# A nanobody against a Paenibacillaceae Holliday junction resolvase

The starting design is a nanobody that sits along a helix of its target, a Holliday junction resolvase from Paenibacillaceae, and reaches a neighbouring strand. All structures here are computed, and the binding outcomes are judged from them rather than measured.

Target: MQKLNIVGIPPTLNEVKRMHYMIQAKEKKRWEQLVRIEVKVQKLQPIDKPVIVTYRFHFKDERRRDPDGYAYSAKAIQDGLVKSGILSDDSFRYVKELRIAEGERRKVAGITIEMEEVA

Starting nanobody: QVQLVESGGGSVQAGGSLRLSCAASGSTDRIFAYGWFRQAPGKEREGVAALLVSSRKPYYANSVKGRFTVSLDNAKNTVYLQMNSLKPEDTALYYCAAADYFEDDDFLNGDYEYWGQGTQVTVSA

Numbering is sequential along each chain, not by an antibody scheme. CDR1 and CDR3 cover the target's helix from Glu27 to Lys40, while CDR2 meets Glu38, Val41, Gln42 and the strand residues Ile6 and Val7. Each variant is compared with the parent, the best design so far.

## Tyr59Lys

The binder's Tyr59, in CDR2, grazes the target's Val41. Is lysine here expected to enhance or reduce affinity?

It is expected to reduce it greatly, and no reliable complex emerges. So light a contact hardly explains this; the ring may help support CDR2.

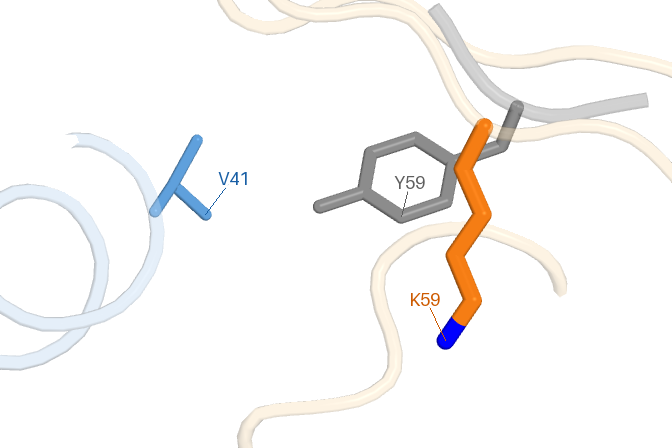
Tyr59Lys near Val41, with the old side chain gray, the new one orange and target residues blue. These views use one predicted model apiece and draw its polar contacts as dashes; only those that persist from model to model count as bonds in the text.

## Arg30Ser/Asp100Gln

The binder's Arg30, in CDR1, forms a salt bridge with the target's Glu27. Both it and CDR3's Asp100 lie against the target's own Arg30 and make backbone hydrogen bonds with it. Is predicted binding tighter, looser or the same after both replacements?

Looser. Ser30 keeps the backbone bond, Gln100 only brushes the target's Arg30, and the binder's Tyr101 gains contact with target Lys29. Losing the salt bridge may outweigh separating two positive charges, but neither replacement is isolated.

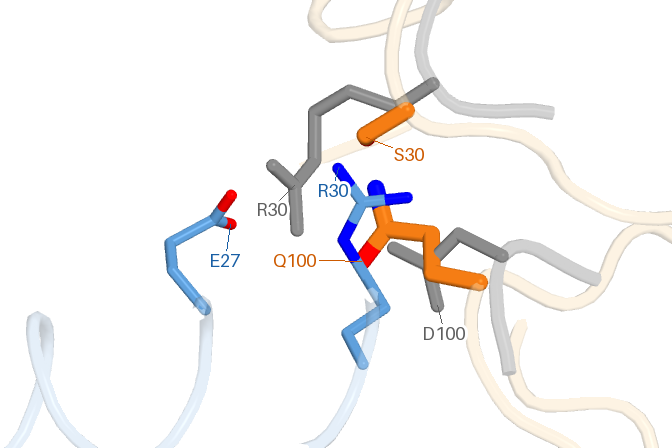
Arg30Ser/Asp100Gln with the target's Glu27 and Arg30.

## Phe32Trp/Tyr101Asn

CDR1's Phe32 rests on the target's Leu34, Ile37 and Glu38, and CDR3's Tyr101 on its Arg30 and Gln33. In the model, does this pair of replacements tighten or loosen the complex?

Neither; it is about unchanged, and the parent stays. Trp32 touches only Leu34, Asn101 only Arg30, and the binder's Glu103 loses its backbone bond to Gln33. The contacts do not explain why these losses cost so little.

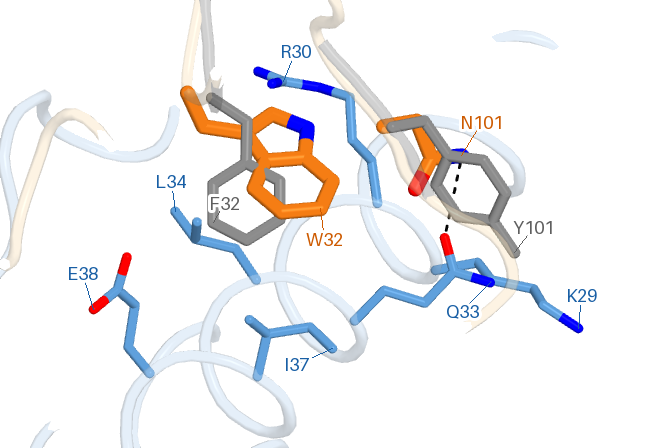
Phe32Trp/Tyr101Asn with the target's Arg30, Gln33, Leu34, Ile37 and Glu38.

## Ser55His

CDR2's Ser55 hydrogen-bonds to the target's Glu38 and touches Gln42. How does histidine affect predicted binding?

Binding is severely impaired, with no dependable placement of the nanobody. The ring is probably too large to sit where the hydroxyl meets the carboxylate.

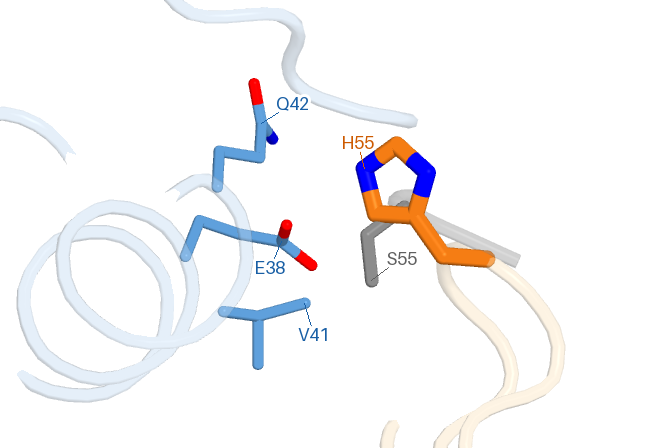
Ser55His with the target's Glu38, Val41 and Gln42.

## Ser55Val

Valine is a smaller replacement for the same serine, the partner of the target's Glu38. True or false: it is predicted to cost some binding?

True, and a great deal; the model finds no convincing complex. Valine's branched side chain cannot donate a hydrogen bond, which may leave Glu38 unsatisfied.

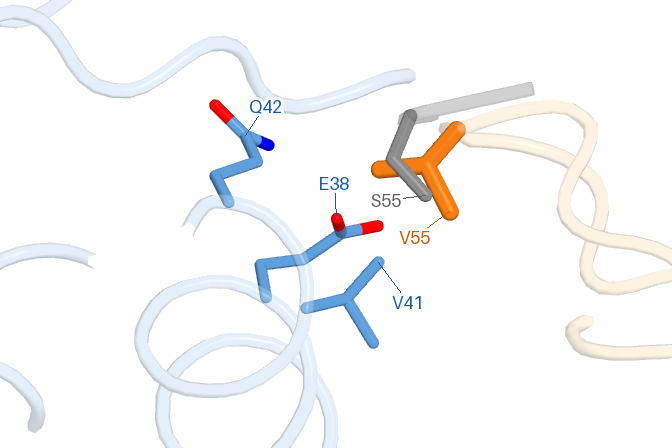
Ser55Val with the target's Glu38, Val41 and Gln42.

## Asp100Ala

CDR3's Asp100 lies against the target's Arg30 and makes a backbone hydrogen bond with it. Is alanine expected to enhance or reduce affinity?

It is expected to enhance it, and this variant becomes the parent. Ala100 only skims Arg30, while the binder's Tyr101 gains target Lys29. Aspartate made no salt bridge, so removing it may spare the cost of burying a charge and let the loop settle.

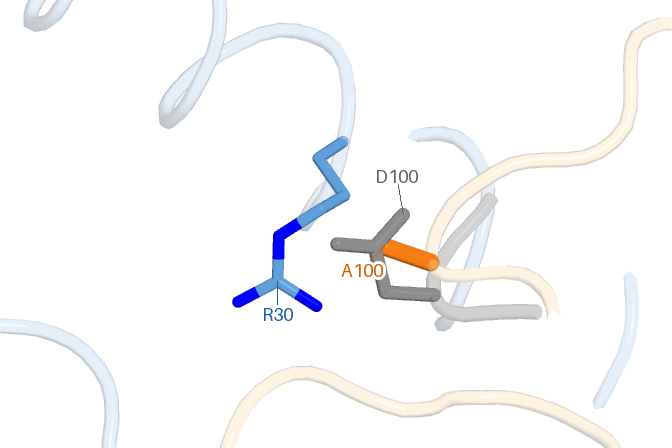
Asp100Ala with the target's Arg30.

## Ser54Gly

CDR2's Ser54 nestles against the target's Ile6, Val7 and Glu38 and hydrogen-bonds to Val7's backbone. With glycine, is predicted binding tighter, looser or the same?

Far looser, with no trustworthy pose. Glycine removes the hydroxyl and adds flexibility, probably freeing CDR2 from the strand.

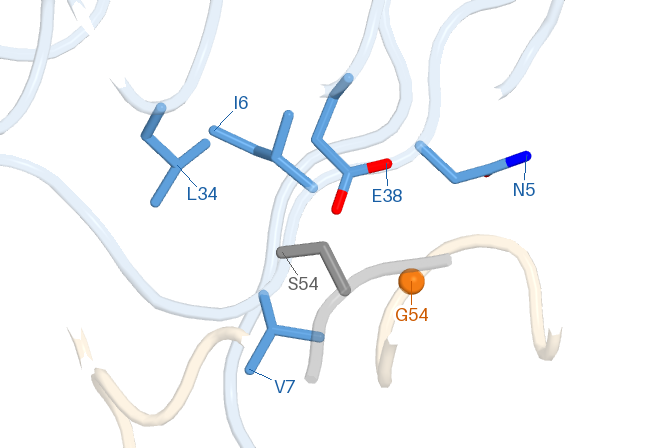
Ser54Gly with the target's Ile6, Val7 and Glu38.

## Ser55Gly

Glycine now replaces Ser55, which meets the target's Glu38 and Gln42. Does the modelled complex tighten or loosen?

It loosens sharply, and the nanobody cannot be placed reliably. Bulk cannot be the cause here, so the three replacements together suggest a need for serine's small hydrogen-bonding side chain.

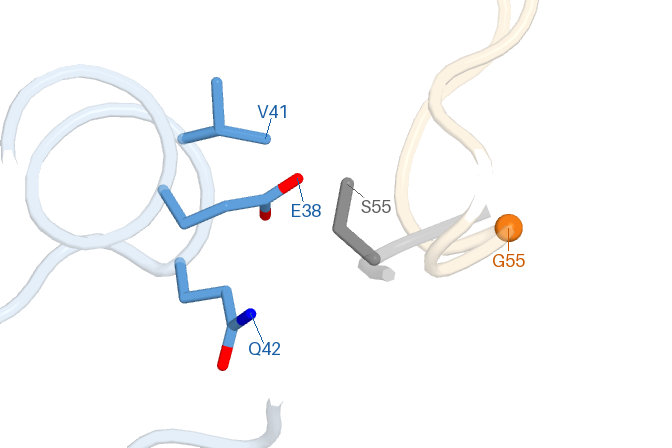
Ser55Gly laid onto the parent's pose, with the target's Glu38, Val41 and Gln42.

## Ala33Gly

CDR1's Ala33 has no persistent contact with the target. What does glycine do to predicted binding?

Binding improves, and the new parent carries Ala33Gly/Asp100Ala. Gly33 has no lasting contact either, so the effect is presumably indirect, perhaps letting CDR1 adjust. In this parent, Phe32 lies on the target's Arg30, Trp31 and Leu34, and Ala100 makes a backbone bond with that arginine.

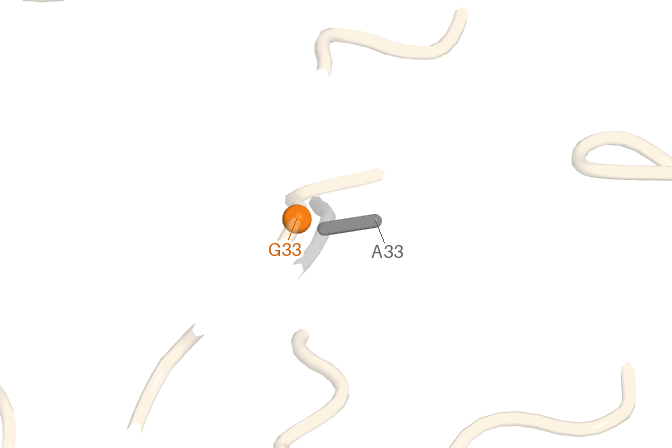
Ala33Gly, with no target residue close enough to draw.

## Phe32Gln

The binder's Phe32 covers the target's Arg30, Trp31 and Leu34. True or false: glutamine is predicted to cost some binding?

True. Gln32 touches only Leu34, and the binder's Ala100 loses its backbone bond to Arg30. A flexible amide probably covers this largely nonpolar patch less well than a phenyl ring.

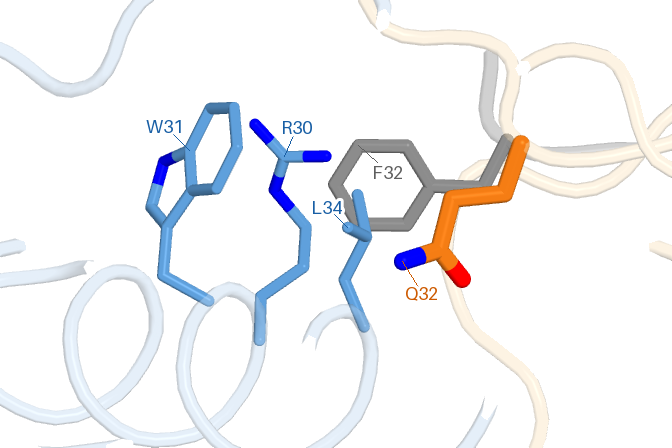
Phe32Gln with the target's Arg30, Trp31 and Leu34.

## Ala100Asp

This replacement restores aspartate at CDR3's Ala100, whose backbone bonds to the target's Arg30. Is it expected to enhance or reduce affinity?

It is expected to reduce it. The backbone bond survives, but no salt bridge forms. Apparently a nearby arginine is not enough to make an acid worthwhile.

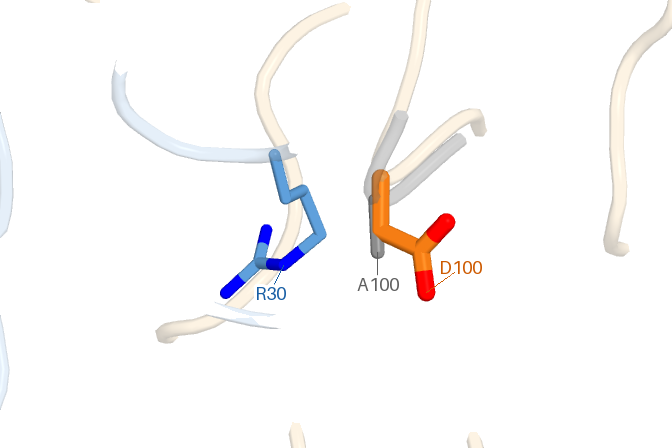
Ala100Asp with the target's Arg30.

## Ala100Leu

Leucine offers a larger nonpolar side chain at Ala100, the backbone partner of the target's Arg30. Is predicted binding tighter, looser or the same?

Much looser. Leu100 loses the bond and scarcely reaches Arg30, and the binder's Phe32 also loses contact with that arginine. Alanine's advantage therefore seems to lie in its small size more than its hydrophobicity.

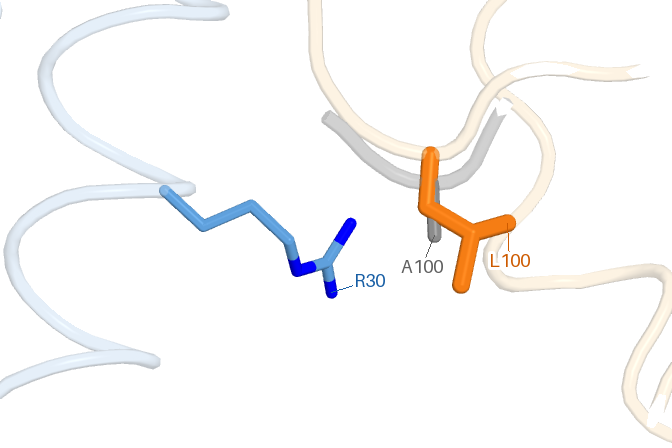
Ala100Leu with the target's Arg30.

## Ser54Gly with Gly33 present

In the present parent, Ser54 touches the target's Ile6 and Glu38 and bonds to Val7's backbone. Does glycine tighten or loosen this modelled complex?

It loosens it greatly, again leaving no credible pose. The gain from Ala33Gly evidently cannot make up for the missing serine.

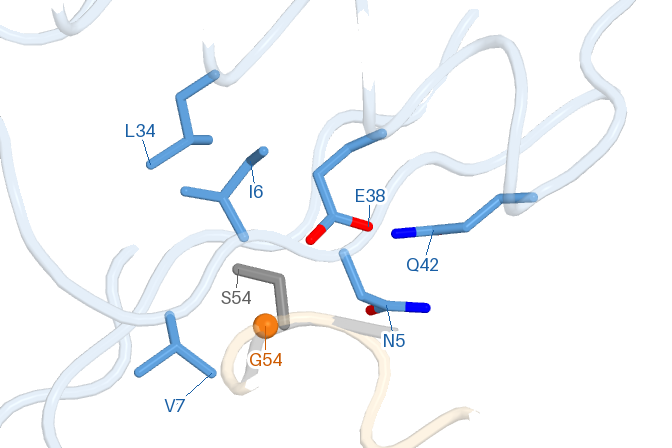
Ser54Gly with the target's Ile6, Val7 and Glu38.

## Pro58Thr/Glu103Pro

CDR2's Pro58 has no lasting target contact, while CDR3's Glu103 makes a backbone hydrogen bond with the target's Gln33. How do the two replacements affect predicted binding?

Binding improves, and both join the parent. Thr58 still makes no regular contact, and Pro103 keeps the bond, presumably through its carbonyl. Proline may stiffen CDR3, or threonine may relax CDR2, but the contacts do not explain the gain and neither can be credited alone.

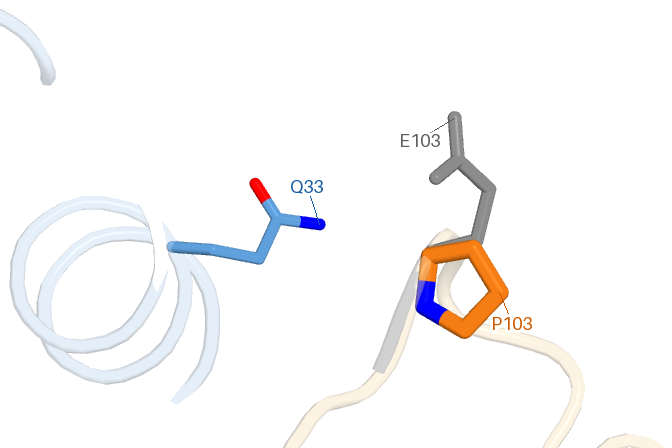
The Glu103Pro replacement with the target's Gln33.

## Ser54Thr

Threonine adds a methyl group to Ser54, which touches the target's Ile6 and Glu38 and bonds to Val7's backbone. True or false: it is predicted to cost some binding?

True, and the loss is large. Thr54 keeps these contacts and also presses on Val7. However, the binder's Ser55 loses its Gln42 contact and its backbone bond to Glu38, and Pro103 loses its bond to Gln33. The methyl probably nudges the nanobody out of position.

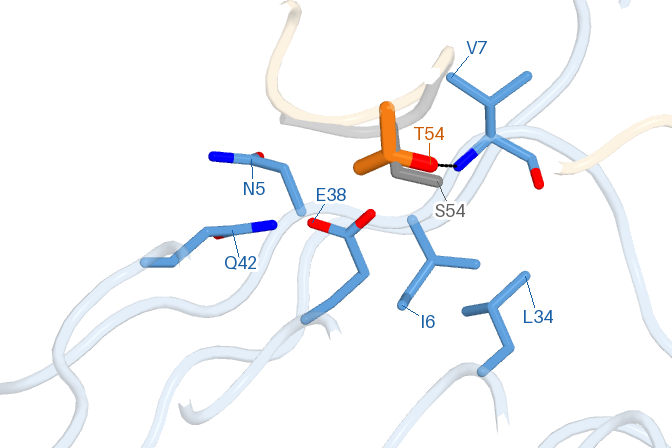
Ser54Thr with the target's Ile6, Val7, Glu38 and Gln42.

## Phe32His

Histidine puts a smaller, polar ring in place of Phe32, which lies on the target's Arg30, Trp31 and Leu34. Is it expected to enhance or reduce affinity?

It is expected to reduce it greatly. His32 hydrogen-bonds to Arg30 and still touches Leu34, but leaves Trp31, while the binder's Ala100 and Pro103 lose their backbone bonds to the target. One new polar bond seems a poor exchange for nonpolar coverage.

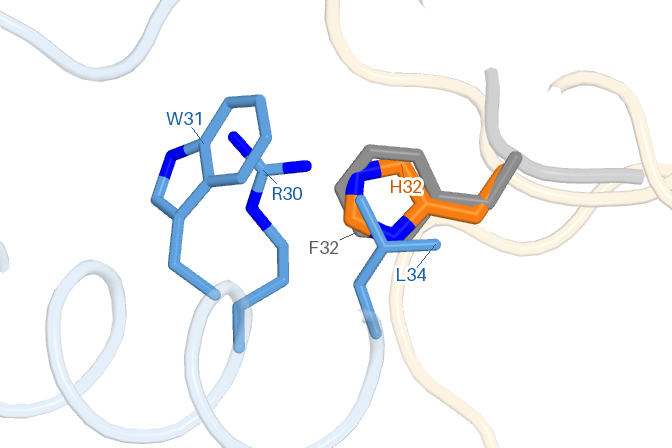
Phe32His with the target's Arg30, Trp31 and Leu34.

## Ser54Arg

Arginine brings a long, positive side chain to Ser54's place beside the target's Ile6, Val7 and Glu38. Is predicted binding tighter, looser or the same?

Far looser, with no well-defined complex. Although Glu38 offers an opposite charge, the gap between strand and helix is probably too narrow.

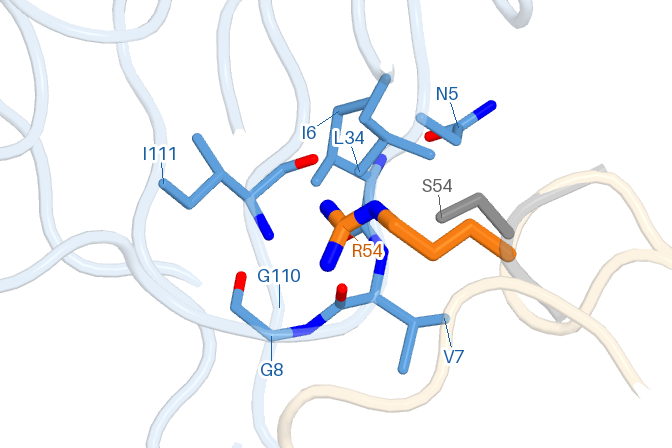
Ser54Arg laid onto the parent's pose, with the target's Ile6, Val7, Gly8 and Leu34.

## Ser54Asn

Asparagine substitutes an amide for the hydroxyl of Ser54, which bonds to the target's Val7 backbone and touches Ile6 and Glu38. Does the modelled complex tighten or loosen?

It loosens greatly. Asn54 keeps the bond and lies against Val7, Leu34 and Glu38. The binder's Phe32 shifts from target Arg30 and Trp31 to Ile37, and its Leu52 loses target Val41. As with threonine, extra bulk seems to preserve the local bond while disturbing the wider interface.

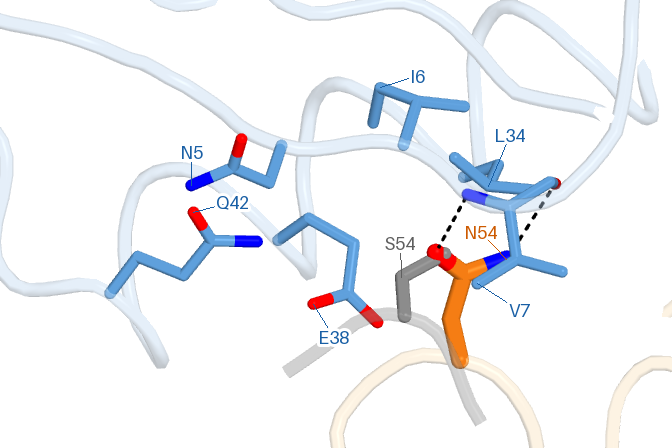
Ser54Asn with the target's Ile6, Val7, Leu34 and Glu38.

## The best design and what the target wants

The best design carries Ala33Gly/Pro58Thr/Asp100Ala/Glu103Pro. It has a confidently modelled interface and is predicted to bind far better than the start.

Its sequence: QVQLVESGGGSVQAGGSLRLSCAASGSTDRIFGYGWFRQAPGKEREGVAALLVSSRKTYYANSVKGRFTVSLDNAKNTVYLQMNSLKPEDTALYYCAAAAYFPDDDFLNGDYEYWGQGTQVTVSA

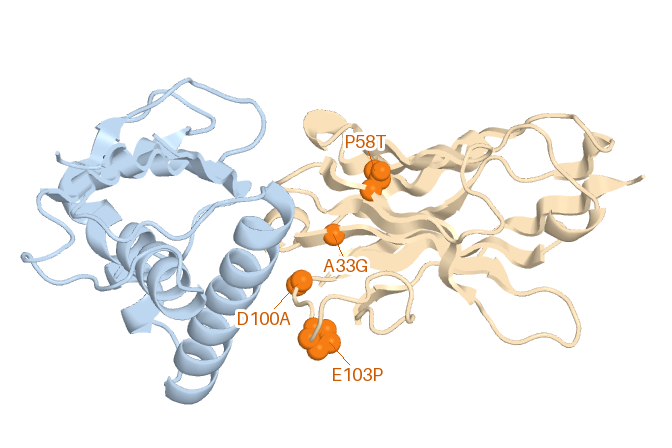
The final complex, with the target pale blue, the binder pale orange and side chains that differ from the start as orange spheres.

The predictions favor serine at binder positions 54 and 55, bonding to the target's Val7 backbone and Glu38. Every replacement tried there, smaller or larger, fares far worse. They also favor a large, mostly nonpolar ring at 32, with phenylalanine covering the target's Arg30, Trp31 and Leu34, and a small side chain at 100, where alanine does best.

Gly33 and the Thr58/Pro103 pair are favored too, perhaps through loop shape. The binder's Arg30 retains its salt bridge to target Glu27, though it is never varied alone. Asp105 pairs with the target's Arg36 and Lys40, Leu52 rests on its Val41, and Phe102 and Phe107 on its Ile37, but these binder positions remain untested.

The predictions argue against glutamine or histidine at 32, aspartate or leucine at 100, and lysine in place of Tyr59. Above all, they favor side chains that fit without displacing the contacts around them.